The nanobody covered a largely hydrophobic surface of YddM, a putative HTH-type transcriptional regulator from Gammaproteobacteria. The site ran from a proline-containing loop near the N-terminus, across exposed aromatic and aliphatic side chains on the helices, to a loop bearing an arginine. All structures and outcomes described here were computed, and none was measured in an experiment.

Target sequence: MTMHNPPHPGEFIRVVYLEPFNISARVVAKNLDVSASTFNRVISGKSGISPEMALRLSKALGRSPESWLTMQDHYNLWQAKQNTNLDNVHHMEFVST

Starting nanobody: EVQVVESGGGLVQPGGSLRLSCAASGFTSSVEDMFMGWYRQAPGNQHERVAIIFSSGGTLYPDSVKGRFTISRDNAKNTGYLQMNSLKSEDTAVYYCATLVVYSVFSVDFYWGQGTQVTVSS

Residues are numbered sequentially along each chain, not by an antibody scheme. In the starting model, the binder's CDR3 reached from the target's N-terminal loop to Phe21, CDR2 lay against target Ile23 and Leu61, and CDR1 met target Val16, Tyr17, Phe21 and Arg63. Each mutant was made from the incumbent, the best design up to that point, and compared with it.

## Alanine 98 to valine

Binder Ala98, at the base of CDR3, only grazed target Phe21. Changing it to valine was predicted to make binding weaker. The mutant could not be placed reliably on the target, and there may have been little room for a branched side chain.

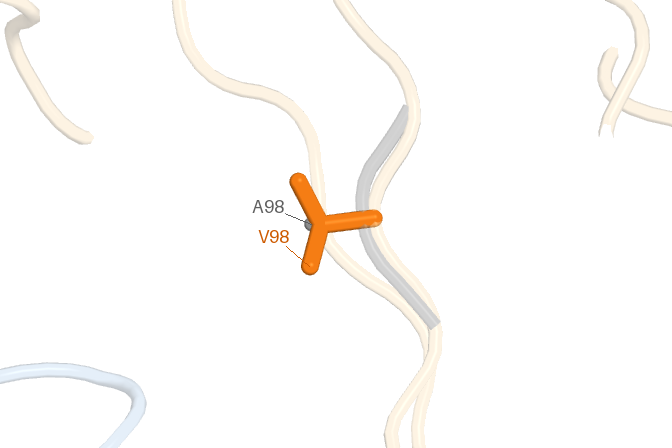
Alanine 98 to valine is overlaid on the earlier pose, with the old side chain gray and the new one orange; target residues, blue in close-ups, are too distant to appear here. Only one of the repeated predictions is pictured each time, with dashes for its possible hydrogen bonds; the text counts only contacts that most of the models share.

## Valine 105 to proline

Binder Val105, in CDR3, rested against target Pro7, Phe12 and Met71. With proline there, the complex was expected to be less stable. No dependable binding mode emerged, perhaps because proline restricted the backbone that presented this side chain to the hydrophobic patch.

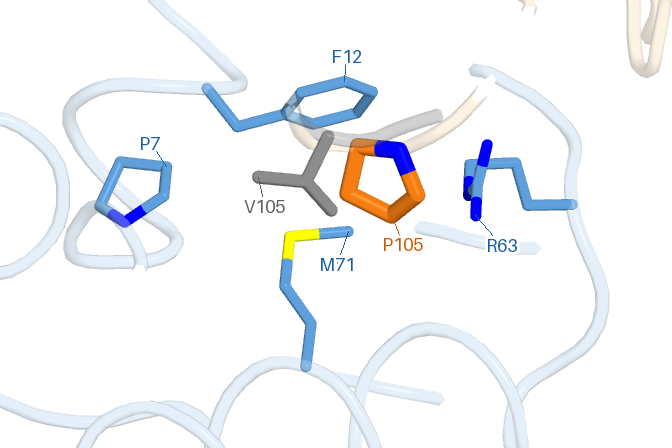
Valine 105 to proline is shown with target Pro7, Phe12, Arg63 and Met71.

## Alanine 98 to tryptophan

This substitution put a large indole in place of binder Ala98, at the fringe of target Phe21. The mutant ranked below the incumbent as a predicted binder, and its placement was uncertain. Together with the valine result, this suggested a position suited to a small residue.

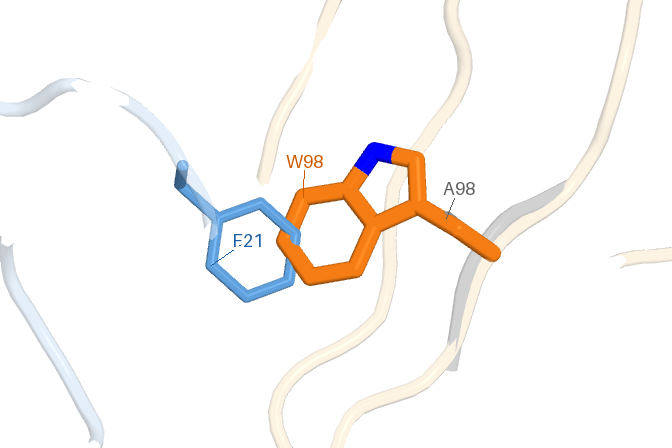
Alanine 98 to tryptophan is overlaid on the earlier pose beside target Phe21.

## Valine 108 to methionine

Binder Val108, in CDR3, lay against target Val16. For methionine, the computed call was that binding went down. The model was too uncertain to assign new contacts, though a flexible chain may have supported the loop less well than the β-branched valine.

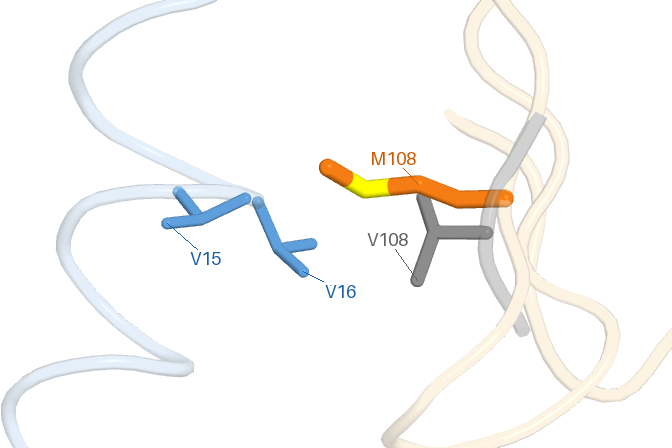
Valine 108 to methionine is shown with target Val15 and Val16.

## Glutamate 32 to glutamine

Binder Glu32, in CDR1, formed a salt bridge with target Arg63. The predicted outcome for glutamine was a loss of affinity, with no well-defined complex. Glutamine is close to glutamate in size but neutral, so the missing charge was the likely cause.

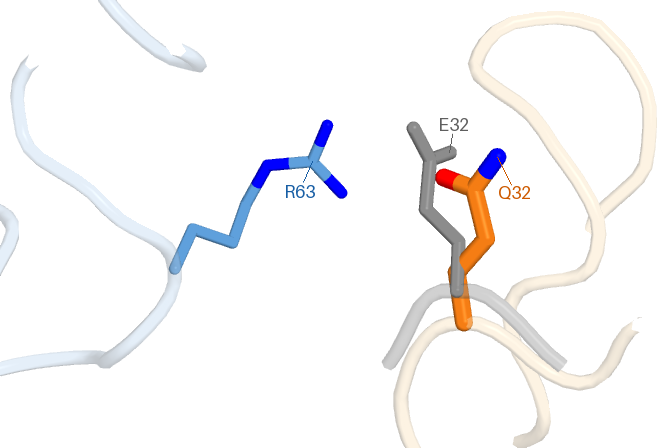
Glutamate 32 to glutamine is shown with target Arg63.

## Aspartate 33 to isoleucine

Binder Asp33, in CDR1, made only glancing contact with target Tyr17 and Arg63. When it became isoleucine, the hold on the target was expected to weaken. No trustworthy arrangement was found; a hydrocarbon side chain probably suited the nearby hydroxyl and guanidinium groups poorly.

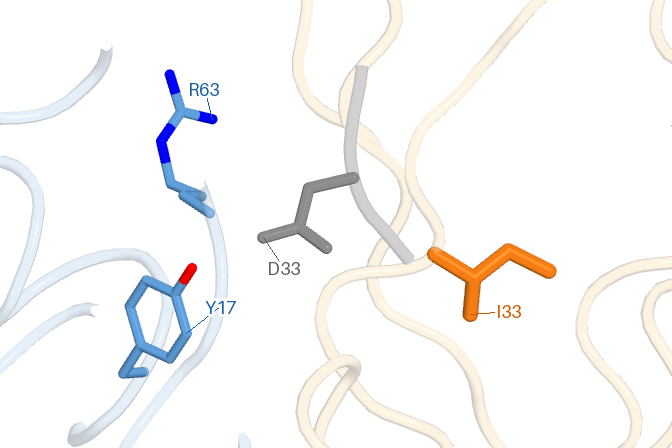
Aspartate 33 to isoleucine is overlaid on the earlier pose beside target Tyr17 and Arg63.

## Phenylalanine 54 to tryptophan

Binder Phe54, in CDR2, sat among target Tyr17, Ile23 and Leu61. Tryptophan made modelled binding weaker and left the binder's position unresolved. The larger ring may not have fitted a space that accommodated a phenyl group.

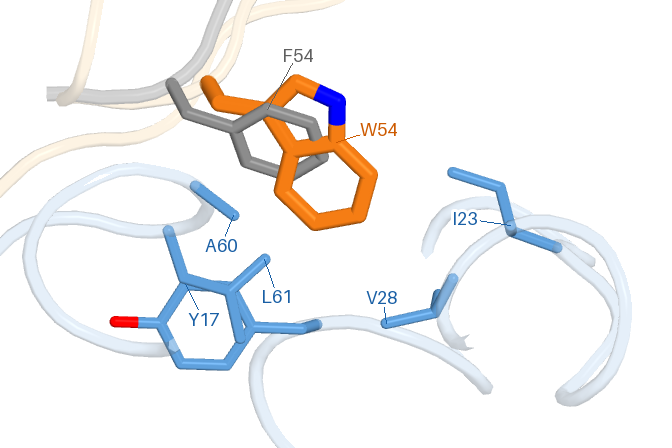
Phenylalanine 54 to tryptophan is shown with target Tyr17, Ile23, Val28, Ala60 and Leu61.

## Glutamate 32 to tryptophan

Tryptophan replaced binder Glu32, the charged partner of target Arg63. The resulting complex was predicted to be less stable, and its geometry remained in doubt. An indole can stack against arginine, but that possibility apparently did not make up for the salt bridge.

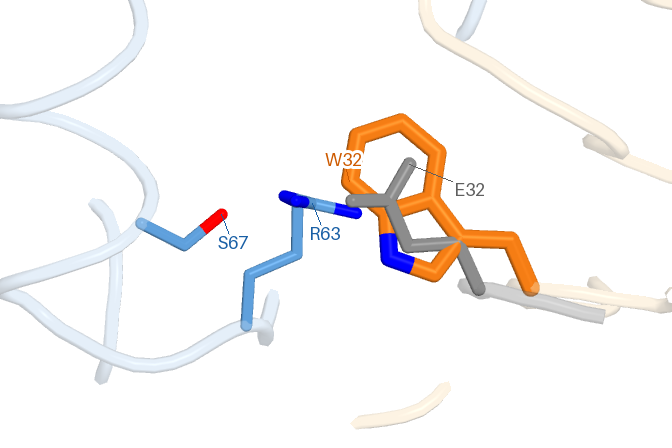
Glutamate 32 to tryptophan is shown with target Arg63 and Ser67.

## Phenylalanine 35 to isoleucine

Binder Phe35, in CDR1, touched target Val16, Tyr17 and Phe21. With isoleucine, the mutant ranked far above the starting design in predicted binding and became the incumbent.

Ile35 touched the same target residues, while binder Tyr39, in the framework, lost its hydrogen bond to the backbone of target Pro20 and its contact with Phe21. The contacts alone did not explain the gain. A smaller, β-branched side chain may have seated more comfortably against the helix.

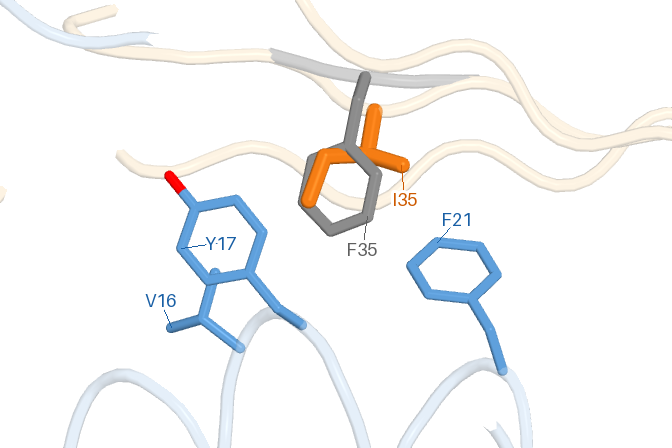
Phenylalanine 35 to isoleucine is shown with target Val16, Tyr17 and Phe21.

## Aspartate 33 to arginine

In the incumbent, now carrying Ile35, binder Asp33 hydrogen-bonded to target Tyr17. The call for arginine was that predicted binding fell sharply. No reliable complex was obtained. Arginine would have brought positive charge near target Arg63 and, like isoleucine before it, removed a carboxylate that seemed well matched to this polar spot.

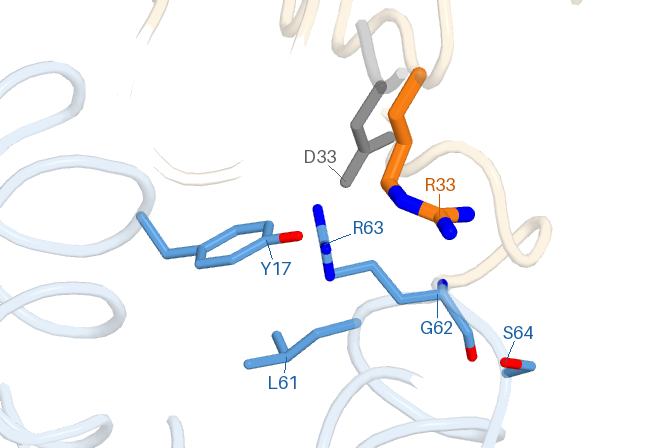
Aspartate 33 to arginine is shown with target Tyr17 and Leu61 through Ser64.

## Phenylalanine 54 to isoleucine

Isoleucine replaced the ring of binder Phe54, which spanned target Tyr17, Ile23 and Leu61. The prediction was a large loss of affinity. Ile54 reached only target Leu61, and binder Tyr39 regained its contacts with target Pro20 and Phe21 without rescuing the mutant. With tryptophan also disfavored, the site appeared to prefer phenylalanine's size and shape.

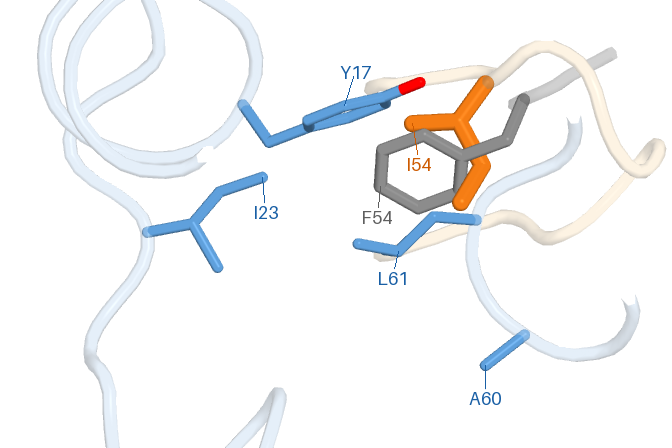
Phenylalanine 54 to isoleucine is shown with target Tyr17, Ile23, Ala60 and Leu61.

## Isoleucine 35 to leucine

Binder Ile35 lay against target Val16, Tyr17 and Phe21. When its isomer leucine was introduced, the association was expected to weaken. Leu35 kept target Tyr17 and Phe21 but lost Val16, while binder Tyr39 again engaged target Pro20 and Phe21. Phenylalanine had touched Val16 too, so isoleucine's advantage probably lay in its overall shape more than in that contact alone.

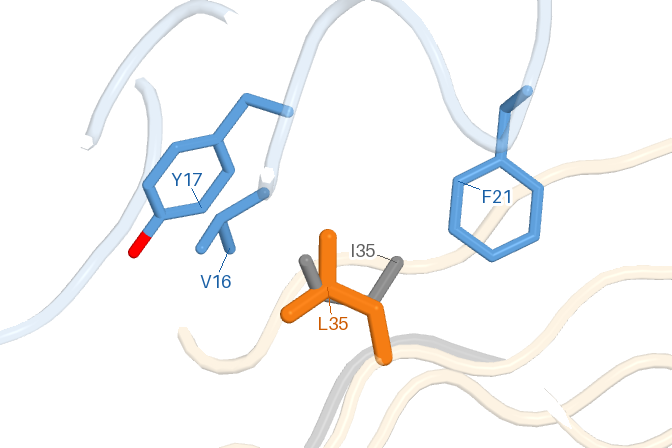
Isoleucine 35 to leucine is shown with target Val16, Tyr17 and Phe21.

## Glutamate 32 to tyrosine

Binder Glu32 still paired with target Arg63 in the incumbent. Tyrosine made computed binding much weaker, and the mutant had no convincing position on the target. As with tryptophan, a neutral aromatic ring seemed a poor replacement for the charge pair.

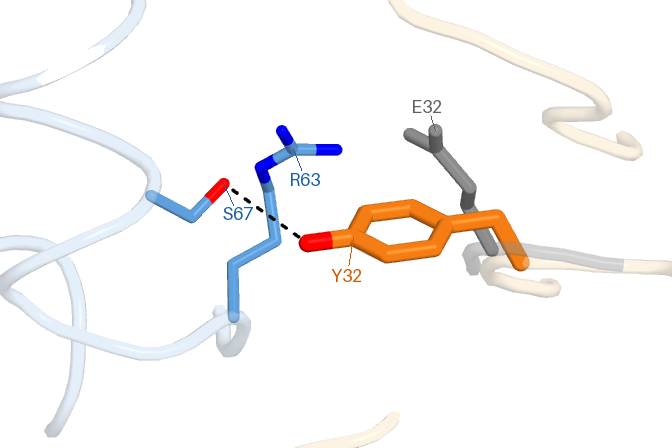
Glutamate 32 to tyrosine is shown with target Arg63 and Ser67.

## Phenylalanine 106 to glycine

Binder Phe106, in CDR3, nestled against target Met3, Pro6 and Pro7. With glycine in its place, the complex was predicted to be far less stable, and no clear binding mode remained. Removing the ring probably cost the grip on the target's N-terminal loop and may also have loosened CDR3.

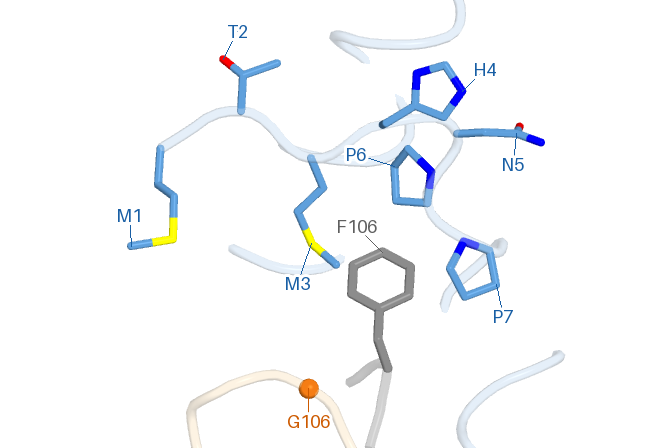
Phenylalanine 106 to glycine is shown with target Met1 through Pro7.

## Serine 56 to lysine

Binder Ser56, in CDR2, hydrogen-bonded to the backbone of target Ala60 and touched Leu61. With lysine, the mutant ranked far below the incumbent as a predicted binder.

Lys56 instead hydrogen-bonded to target Ser58 and the backbone of Arg63, and lay along Gly62. Binder Tyr39 gained contact with target Phe21, but binder Phe54 lost target Ile23. The long side chain may have disturbed the close seating of CDR2, at a cost its new bonds could not repay.

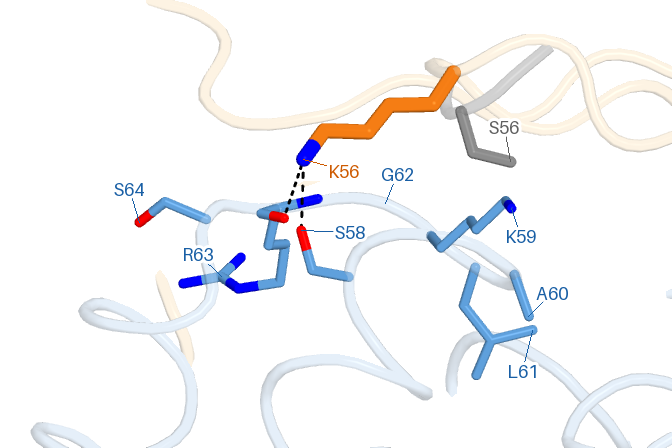
Serine 56 to lysine is shown with target Ser58 through Ser64.

## Glutamate 32 to proline

Proline took the place of binder Glu32, which bridged to target Arg63. Here the computed call was that binding went down. Pro32 made no lasting contact, but neighboring Asp33 took over the salt bridge. Binder Ser55 also gained a hydrogen bond to the backbone of target Leu61, and binder Tyr39 met target Phe21. The replacement bridge may explain why proline cost less than tyrosine.

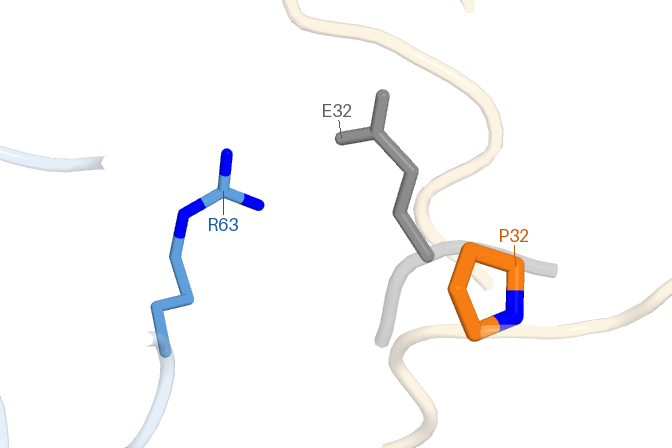
Glutamate 32 to proline is shown with target Arg63.

## Phenylalanine 110 to leucine

Binder Phe110, in CDR3, leaned on target Pro20 and Phe21. The predicted outcome for leucine was a gain of affinity, and Leu110 joined Ile35 in the incumbent. Leu110 had no consistent contact with the target, so direct contacts did not account for the gain. Less bulk may have let neighboring residues settle better.

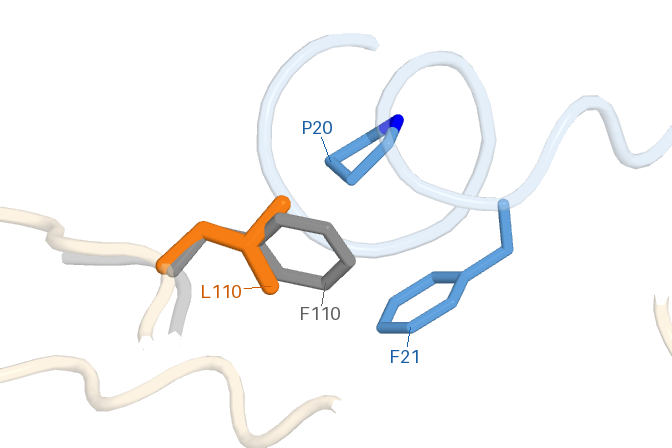
Phenylalanine 110 to leucine is shown with target Pro20 and Phe21.

## Valine 108 to tyrosine

Binder Val108 still rested on target Val16. When it became tyrosine, the interaction was expected to strengthen, and the substitution was kept. Tyr108 covered target Val15 as well as Val16. Binder Leu110 now reached target Phe21, while binder Val102 lost target Val16. A broad, rigid ring probably suited this helical surface better than either the short valine or the flexible methionine, although methionine was tried in the starting background.

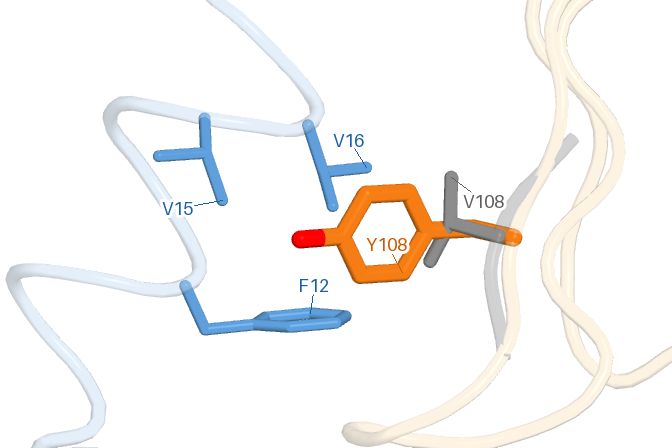
Valine 108 to tyrosine is shown with target Phe12, Val15 and Val16.

## The best design and what the target favored

The best design of the series combined phenylalanine 35 to isoleucine, phenylalanine 110 to leucine and valine 108 to tyrosine. It ranked far above the start in predicted binding, and its interface was modelled with confidence.

Final nanobody: EVQVVESGGGLVQPGGSLRLSCAASGFTSSVEDMIMGWYRQAPGNQHERVAIIFSSGGTLYPDSVKGRFTISRDNAKNTGYLQMNSLKSEDTAVYYCATLVVYSVFSYDLYWGQGTQVTVSS

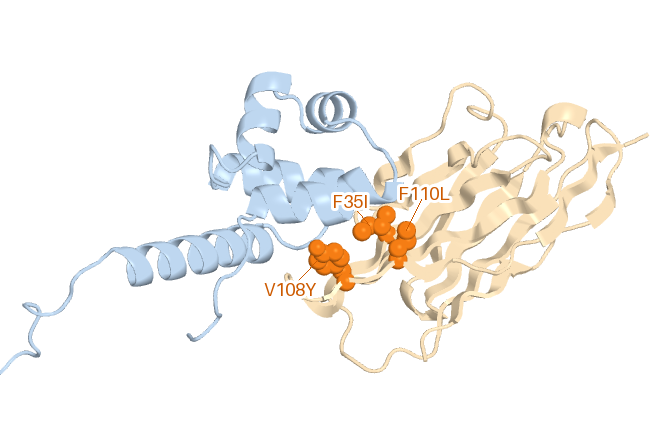
The whole final complex is shown with the target pale blue, the binder pale orange and the side chains that differ from the start as orange spheres.

Along the target helix from Val15 to Phe21, the predictions favored well-fitted hydrophobic side chains over sheer bulk. Isoleucine at binder position 35 gave the largest gain and outranked both phenylalanine and leucine. Tyrosine was preferred at 108, leucine at 110 and a small alanine at 98. Binder Arg49, Ile52 and Leu100 also met target Phe21, but were never varied.

Around target Tyr17, Leu61 and Arg63, the models favored acidic residues at binder positions 32 and 33, phenylalanine at 54 and a small, hydrogen-bonding serine at 56. Toward the target's N-terminal loop, they favored keeping binder Val105 and Phe106.

The predictions argued against neutralizing or reversing the CDR1 charges, enlarging binder positions 56 or 98, resizing Phe54, and putting proline at 105 or glycine at 106. Many of those mutants had uncertain structures, so their rankings were firmer than their explanations. Added contacts alone were a poor guide, since several lower-ranked mutants gained hydrogen bonds. Overall, the predictions favored a close hydrophobic fit with negative charge kept beside target Arg63.